# A minibinder for a SnoaL-like protein from Mycobacteriales

An aspartate at the end of a helix is the landmark of this site, offering both its charged side chain and its backbone to a partner. It belongs to the target, a SnoaL-like domain-containing protein from Mycobacteriales, which is paired here with a 75-residue helical minibinder.

Target sequence: MSQLEIAPEAVAQTVAKWWFHYDEWTPDVLRAMATDDFHFVCRSDTGATDYEDFIRADLNGVDAVMAWQEAHRKDSPYPLRHNGTNVFVTGFDGTETTFSSYIFVTKIVDGKPFNLSSGIVRGAIRAGVDGAPRLSELEVVLDTRDSVRYADRSAGASVGVGDDHGAHG

Starting binder: DKKLEFMKQLAEIFKDEELLEEAEKLEKKDEVTEKDVKEFIKILMRNTNVAVTYEAFLRYAESGDIKEFLLLNIH

Folding the sequences together gives this model.
Amino acid sequence: MSQLEIAPEAVAQTVAKWWFHYDEWTPDVLRAMATDDFHFVCRSDTGATDYEDFIRADLNGVDAVMAWQEAHRKDSPYPLRHNGTNVFVTGFDGTETTFSSYIFVTKIVDGKPFNLSSGIVRGAIRAGVDGAPRLSELEVVLDTRDSVRYADRSAGASVGVGDDHGAHG
Amino acid sequence: DKKLEFMKQLAEIFKDEELLEEAEKLEKKDEVTEKDVKEFIKILMRNTNVAVTYEAFLRYAESGDIKEFLLLNIH
């Protein structure tokens, strides 16, 4: 039972190492950075496209997450760079430290880099039995709707896909 | 041709003008070549959130599994 809050610098380091080791595909390192009960979510819920319903992973347990991550990584080209940025701690509940970050992902086409996606990452980290920080939750929510005026940001947003449109948390 | 049908489905799903034009062009050809598929993938990767290898694309095109393709290859 971990009671240790993870320092902000260690949170940022963990997020950075996760994406680096995913992109360079070092699965033993990824597995060692996660808890046995690791919860992974990837989704897009903007309402902008019909195909968003197919972009939905919700996996529990490090074995299931690693199997999905392997398929996801191996069908993808190299290089592909996941850039987790603006990482900050959002809370501590006595067991897990929670965080938020932005993410953008780049790929190379005809020798030029393209930003292929944008999103928000939320997650949780707790200390393992060896004291090392381990991811226990990682949620990636992708941006698939065109940017609009800030005043219009909620227009057209889906509220029926398990999200409370007016409350973030 | 399964490859052409898969490309047409993707072009319609993303509603991308360049993909639609490319699929229409390929529909008029006698044979869709490896070069044609690779060119389509380049357009797909430039214009959408898709990132996929040629070999994986062919596997999905053969199976026709558009839902699995979107689940695993949108980033």
């Amino acid at each position: 039972m971990s009671q240790l809050e993870i320092a902000p610098e260690a949170v940022a380091q963990t997020v950075a190492k996760w994406w680096f080791h995913y992109d360079e595909w070092t699965p033993d390192v990824l597995r060692a950075m996660a808890t046995d009960d690791f919860h992974f979510v990837c989704r897009s819920d903007t309402g902008a496209t019909d195909y968003e319903d197919f972009i939905r992973a919700d996996l529990n347990g490090v074995d299931a997450v690693m199997a999905w991550q392997e398929a996801h990584r191996k069908d993808s080209p190299y290089p592909l760079r996941h850039n987790g940025t603006n990482v900050f701690v959002t809370g501590f509940d006595g067991t897990e430290t929670t965080f938020s970050s932005y993410i953008f992902v780049t790929k190379i086409v005809d020798g030029k880099p393209f930003n292929l996606s944008s999103g928000i990452v939320r997650g949780a980290i707790r200390a393992g039995v060896d004291g090392a920080p381990r991811l226990s939750e990682l949620e990636v929510v992708l941006d698939t709707r065109d940017s609009v005026r800030y005043a219009d940001r909620s227009a057209g947003a889906s509220v029926g896909v398990g999200d409370d449109h007016g409350a973030h948390g | 041709d399964k490859k052409l049908e898969f490309m047409k489905q993707l072009a319609e799903i993303f509603k991308d003008e360049e993909l639609l034009e490319e699929a229409e062009k390929l529909e008029k050809k006698d044979e869709v070549t490896e070069k044609d598929v690779k060119e389509f993938i380049k357009i797909l990767m430039r214009n959408t959130n898709v990132a996929v290898t040629y070999e994986a694309f062919l596997r999905y095109a053969e199976s026709g599994d558009i839902k699995e393709f979107l689940l695993l290859n949108i980033h």

All structures and verdicts on binding are computed estimates of the interface, untested by experiment.

That aspartate, target Asp75, initially meets binder Thr53, Ala56, Arg59 and Tyr60. Binder helix 1 lies against target Tyr51, helix 3 against target Lys107, Val109, Asp110 and Phe114, and helix 5 against target Phe54, Trp68 and His72. Each design makes substitutions in the current lead, meaning the best binder so far, and is compared with it.

## 1. Ile13Trp and Val52Gln

This pair is predicted to be strongly deleterious. In the starting binder, Ile13 packs against target Tyr51, while Val52 only grazes target Asp75 and Pro77. The variant has no reliable pose. A bulky indole or a new polar amide could be responsible, and their effects cannot be separated.

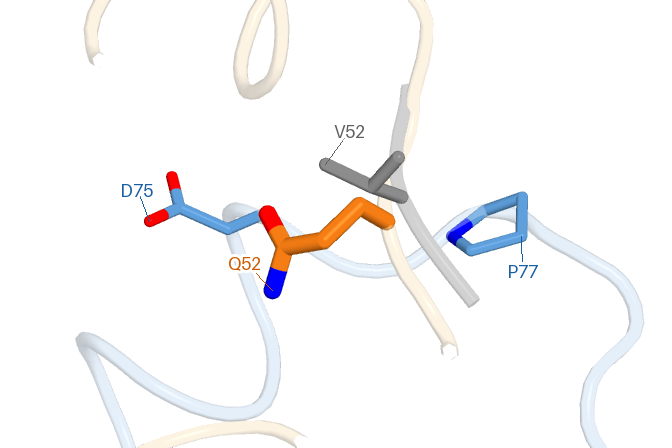
Val52Gln overlaid on the earlier pose near target Asp75 and Pro77, with the old side chain gray, the new one orange and target residues blue. Here and below, any dashes link polar atoms that lie close in one sampled model; only those that persist from model to model count as bonds in the text.

## 2. His75Arg

His75Arg is far inferior by the score. Binder His75, the last residue of the chain, hydrogen-bonds to target His72 and Ser76 and packs against His72, Leu80 and Leu116. With arginine, the binder cannot be placed confidently. A long, charged side chain probably cannot reproduce the compact ring's hydrogen-bond geometry.

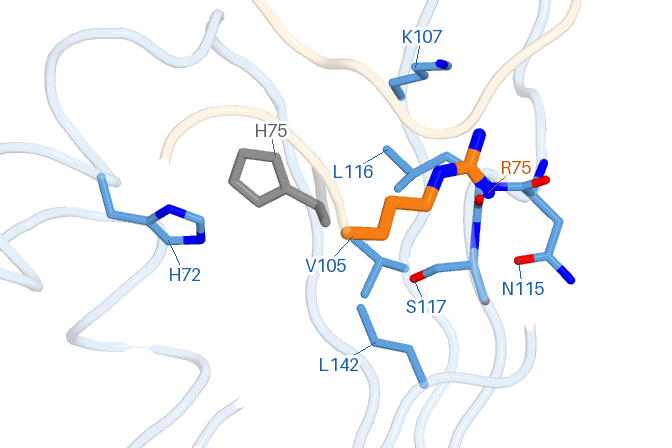
His75Arg overlaid on the earlier pose, with target His72, Lys107, Leu116 and Ser117.

## 3. Ala51Val

Valine at binder position 51 is predicted to be highly deleterious. The alanine rests on target Pro77, and enlarging it leaves no dependable model of the complex. The loop seems to lie too close to the target for anything beyond a methyl group.

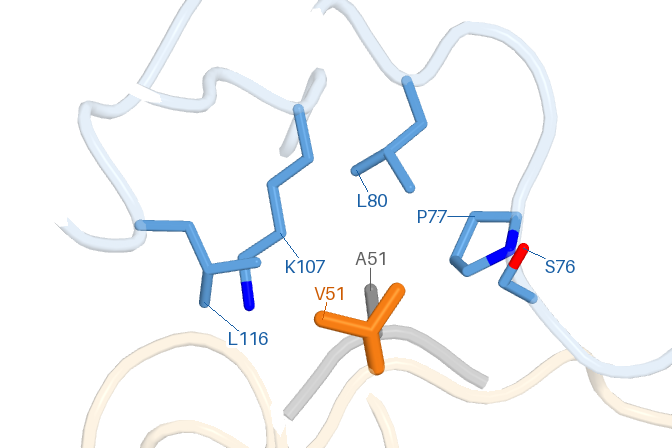
Ala51Val with target Pro77, Leu80, Lys107 and Leu116.

## 4. Thr53Phe and Ala56His

Together, these substitutions are markedly inferior by the score. Binder Thr53 makes a backbone-to-backbone hydrogen bond with target Asp75 and packs on Pro77, while binder Ala56 sits against the same aspartate. No convincing pose remains. Either new ring might prevent such a close approach.

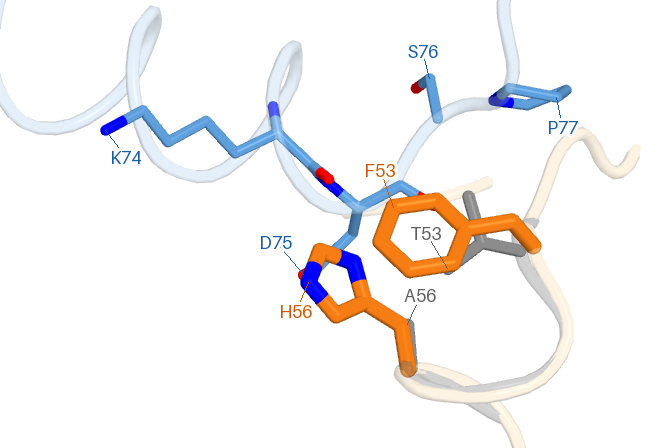
Thr53Phe and Ala56His overlaid on the earlier pose, with target Asp75, Ser76 and Pro77.

## 5. Leu71Met

Leu71Met is predicted to be neutral. Leucine packs against target Arg56, whereas the similarly sized, more flexible methionine lies on target Phe54. One packing contact apparently compensates for the other, and the starting binder remains the current lead.

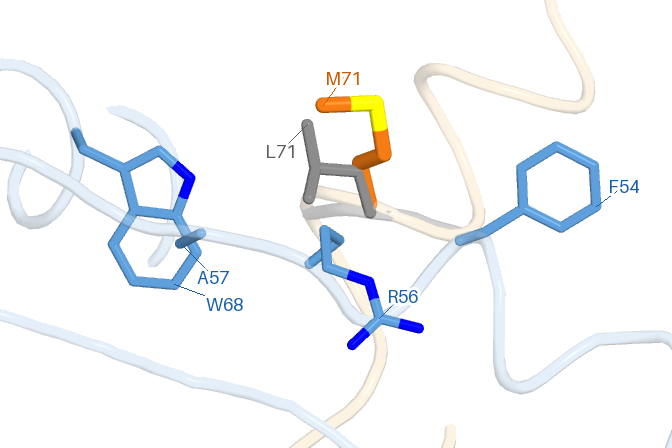
Leu71Met with target Phe54, Arg56, Ala57 and Trp68.

## 6. Lys42Glu and Ala51Trp

The score places this double substitution far below the current lead. Binder Lys42 forms a salt bridge with target Asp110, which glutamate would be expected to repel. Tryptophan, meanwhile, puts a large ring where alanine meets target Pro77. Either could explain why the pose becomes uncertain.

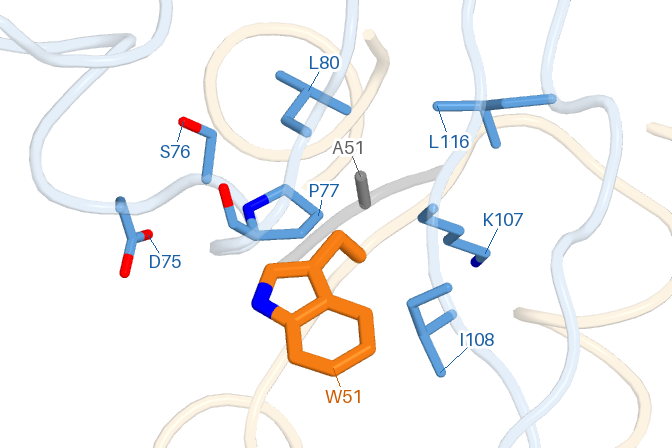
Ala51Trp with target Pro77, Leu80, Lys107 and Leu116.

## 7. Ala51Gln and Asn73Asp

A large deleterious effect is predicted for this combination, which yields no trustworthy pose. Glutamine again enlarges the side chain facing target Pro77. Binder Asn73 only brushes target Asp75, but an aspartate there would bring like charges together, so both substitutions are suspect.

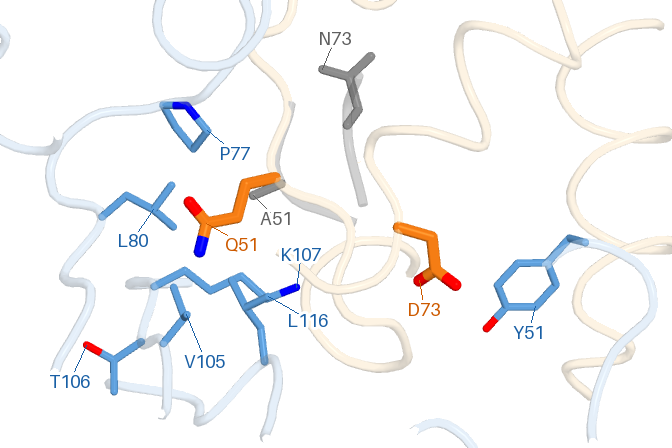
Ala51Gln and Asn73Asp overlaid on the earlier pose, with target Tyr51, Pro77, Leu80 and Leu116.

## 8. Phe14Leu and Ile74Phe

This design is superior by the score and becomes the current lead. Binder Leu14 keeps the contact that phenylalanine made with target Tyr51. Binder Phe74, like the isoleucine before it, packs on target Tyr51 and Ile55, but also reaches Leu142 and Thr144. Elsewhere, binder Ala51 gains packing on target Leu116, and binder Val50 loses its backbone hydrogen bond to target Lys107.

The broader ring plausibly covers this largely hydrophobic patch better, although the comparison cannot divide the credit between the substitutions. Both carry forward.

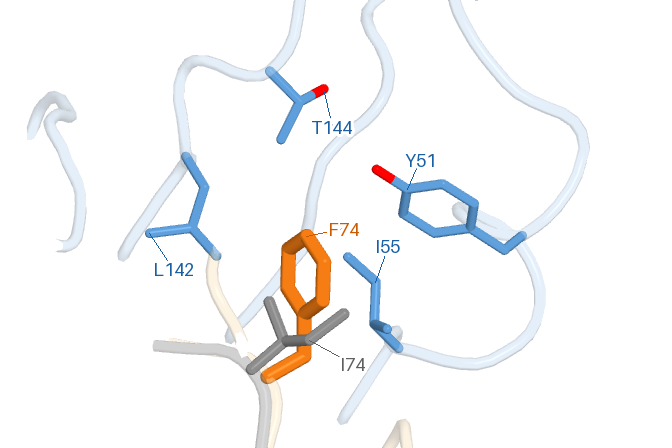
Ile74Phe with target Tyr51, Ile55, Leu142 and Thr144.

## 9. Leu70Gly

Leu70Gly is predicted to be beneficial and joins the current lead. Leucine packs on target Phe54, which glycine scarcely reaches. Binder Leu10 and Leu14 now take up contact with that ring, and binder Asn49 meets target Ser117, while binder Ile13 loses its packing on target Tyr51.

Glycine usually destabilizes a helix. Here, removing the side chain may pay for that by letting helix 1 close around target Phe54.

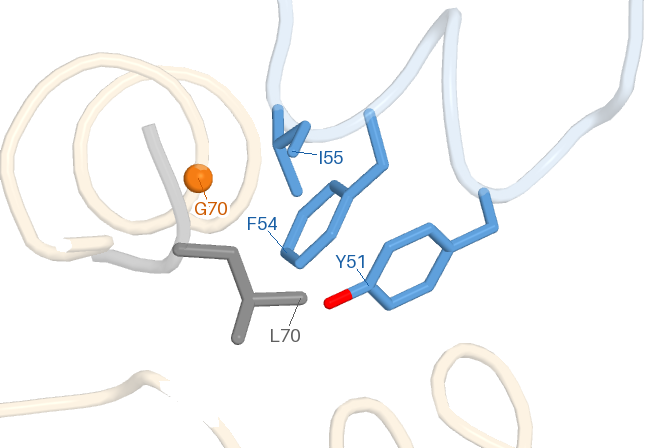
Leu70Gly with target Tyr51, Phe54 and Ile55.

## 10. Phe69Tyr

The tyrosine variant is much inferior by the score and has no well-defined pose. Binder Phe69 makes only glancing contact with target Phe54, so the contacts do not explain the loss. The added hydroxyl might disturb the binder's own packing.

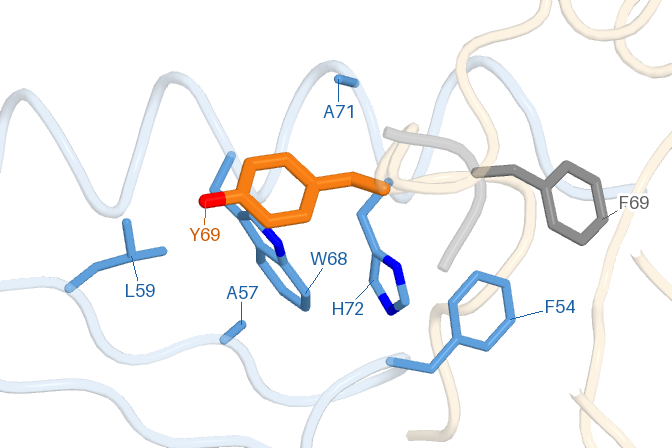
Phe69Tyr overlaid on the earlier pose, with target Phe54, Leu59, Trp68 and His72.

## 11. Ala51Tyr

Ala51Tyr is predicted to be severely deleterious. In the current lead, the alanine nestles against target Pro77 and Leu80, and with tyrosine no credible pose is found. Valine, tryptophan and glutamine give the same result, the last two alongside other substitutions. Their varied chemistry suggests that size is the shared problem.

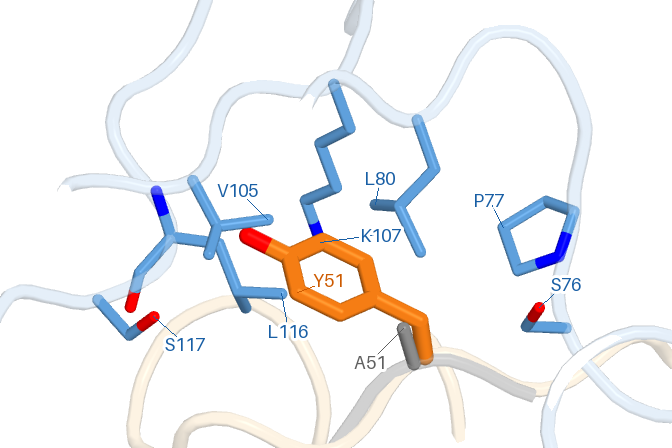
Ala51Tyr overlaid on the earlier pose, with target Pro77, Leu80, Lys107 and Leu116.

## 12. Leu71Arg

Arginine at binder position 71 is superior by the score and is carried into the current lead. By this stage, Leu71 packs on target Ala57 and Trp68 and makes a backbone hydrogen bond to Trp68. Arginine keeps only the hydrogen bond, so the contacts do not account for the gain. Given the neutral result with methionine, this may be a tolerant, partly exposed position where a charged side chain is comfortable.

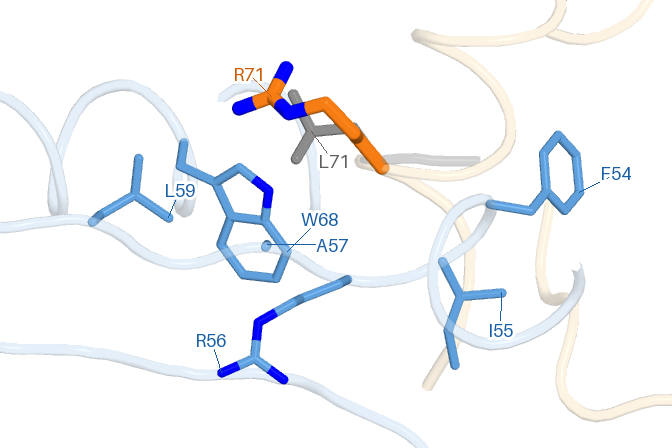
Leu71Arg with target Phe54, Arg56, Ala57 and Trp68.

## 13. His75Phe

The prediction for His75Phe is strongly deleterious. Binder His75 now hydrogen-bonds to target His72 and His82, with a backbone bond to Ser117. Phenylalanine packs more extensively, against target residues including Trp19, Tyr22, Trp68 and Val140, and makes backbone bonds to both histidines. However, the side-chain hydrogen bonds and the Ser117 bond disappear, as does the backbone bond from binder Leu72 to target His72.

Together with the arginine result, this suggests that the pocket rewards well-placed polar contacts over sheer contact area.

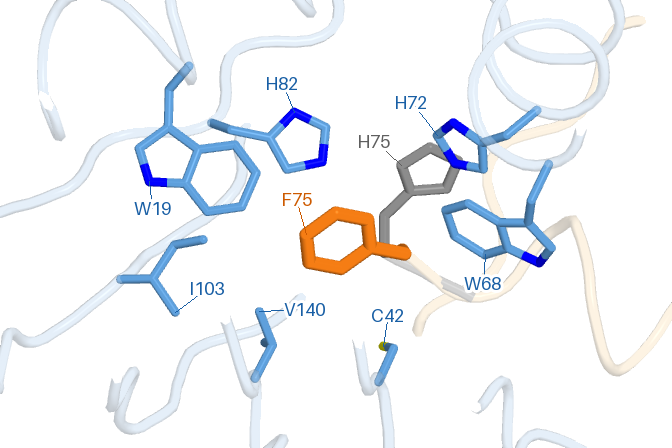
His75Phe with target Trp19, Trp68, His72, His82 and Val140.

## 14. Asn73Val

By the score, Asn73Val is inferior by a wide margin. Both side chains lie at the fringe of target His72 and Asp75, so direct contacts offer little explanation. Binder Leu14, Asn49 and Thr53 lose packing on target Tyr51, Ser117 and Ser76, respectively, despite new contacts around target Lys107 and Asp110. Asparagine may support a turn in the binder's tail that branched valine adopts poorly.

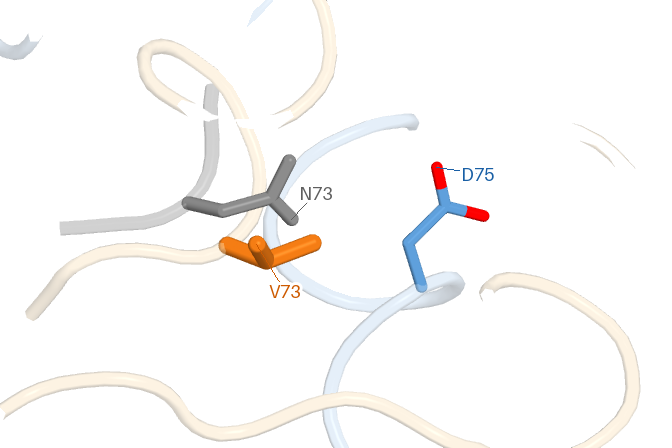
Asn73Val beside target Asp75.

## 15. Asp30Glu and His75Phe

These substitutions are predicted to be heavily deleterious in combination. Neither acidic residue at binder position 30 makes lasting contact with the target. Binder Phe75 again packs near target Trp19 and Tyr22 and gives up the histidine's side-chain hydrogen bonds. Since His75Phe alone causes a large drop, it is the likely cause here too.

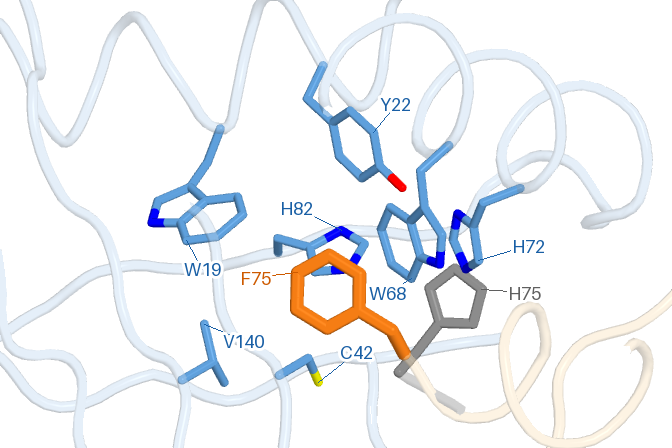
His75Phe with target Trp19, Tyr22, Trp68, His72 and His82.

## 16. Val52Ala

Val52Ala proves far inferior by the score, and its pose is unresolved. The valine merely skims target Asp75, Ser76 and Pro77, too little contact to explain the result. Since the design with glutamine here also fares badly, valine may help shape the binder loop between Ala51 and Thr53.

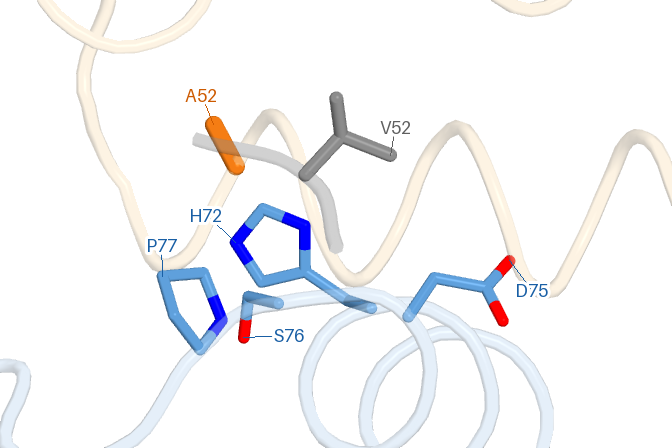
Val52Ala overlaid on the earlier pose, with target Asp75, Ser76 and Pro77.

## 17. Phe74Ile

Restoring isoleucine at binder position 74 is predicted to be sharply deleterious. Phenylalanine spans target Tyr51, Phe54 and Ile55, whereas isoleucine reaches only Ile55. Neighboring binder His75 also loses its hydrogen bond and packing with target His82, and a new backbone bond between binder Arg71 and target Phe54 does not compensate.

This reversal isolates the value of Phe74 in the current lead. Its ring probably both covers the patch and steadies the tail.

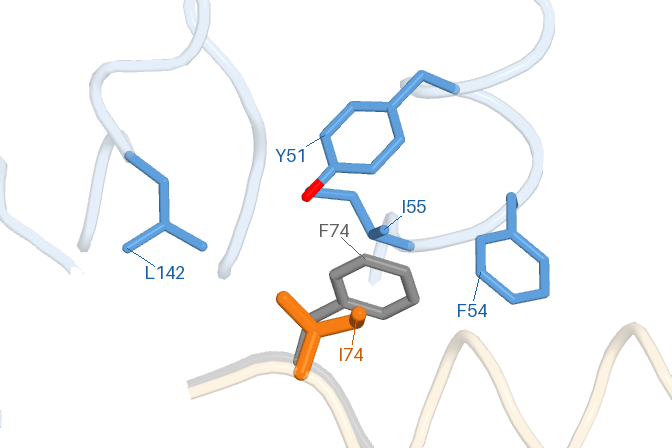
Phe74Ile with target Tyr51, Phe54, Ile55 and Leu142.

## 18. Gly70Gln

With glutamine at binder position 70, the design is greatly inferior by the score and cannot be positioned with confidence. Glycine has only slight contact with target Phe54 and Ile55. The original leucine permits a pose, so bulk alone is an incomplete explanation. Glutamine may both obstruct helix 1 and push a polar amide against a hydrophobic surface.

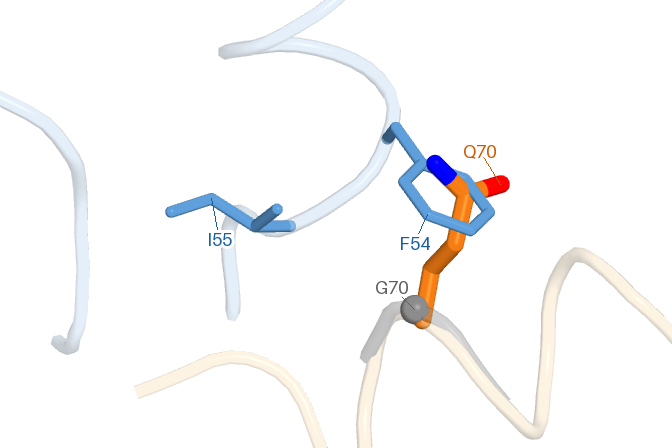
Gly70Gln overlaid on the earlier pose, with target Phe54 and Ile55.

## The resulting binder

The best overall is design 12, which carries Phe14Leu, Leu70Gly, Leu71Arg and Ile74Phe. It is far superior to the starting binder by the score, and its interface is predicted with confidence.

Final binder: DKKLEFMKQLAEILKDEELLEEAEKLEKKDEVTEKDVKEFIKILMRNTNVAVTYEAFLRYAESGDIKEFGRLNFH

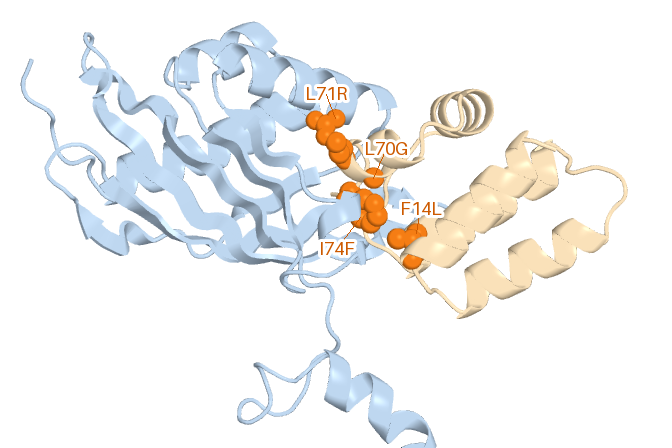
The final complex, with the target pale blue, the binder pale orange and side chains that differ from the start as orange spheres.

## What the target wants from a binder

The predictions favor a tail with histidine at binder position 75, hydrogen-bonded to target His72 and His82, and phenylalanine at 74, lying across target Tyr51, Phe54 and Ile55. Glycine is preferred at binder position 70, apparently leaving target Phe54 to the aliphatic side chains of binder Leu10, Ile13 and Leu14. Binder position 71 is more permissive, with arginine the best residue tried.

Against target Pro77 and Leu80, the models favor a small alanine at binder position 51. The final interface also retains binder Thr53, Ala56, Arg59 and Tyr60 around target Asp75, the salt bridge from binder Lys42 to target Asp110, and binder Leu72 on target Trp68. None of those retained contacts is tested by a single substitution.

The predictions argue against enlarging binder Ala51, placing arginine or phenylalanine at 75, returning to isoleucine at 74, or putting glutamine at 70. They also favor keeping binder Val52, Phe69 and Asn73, which hardly contact the target but may hold the interface residues in position.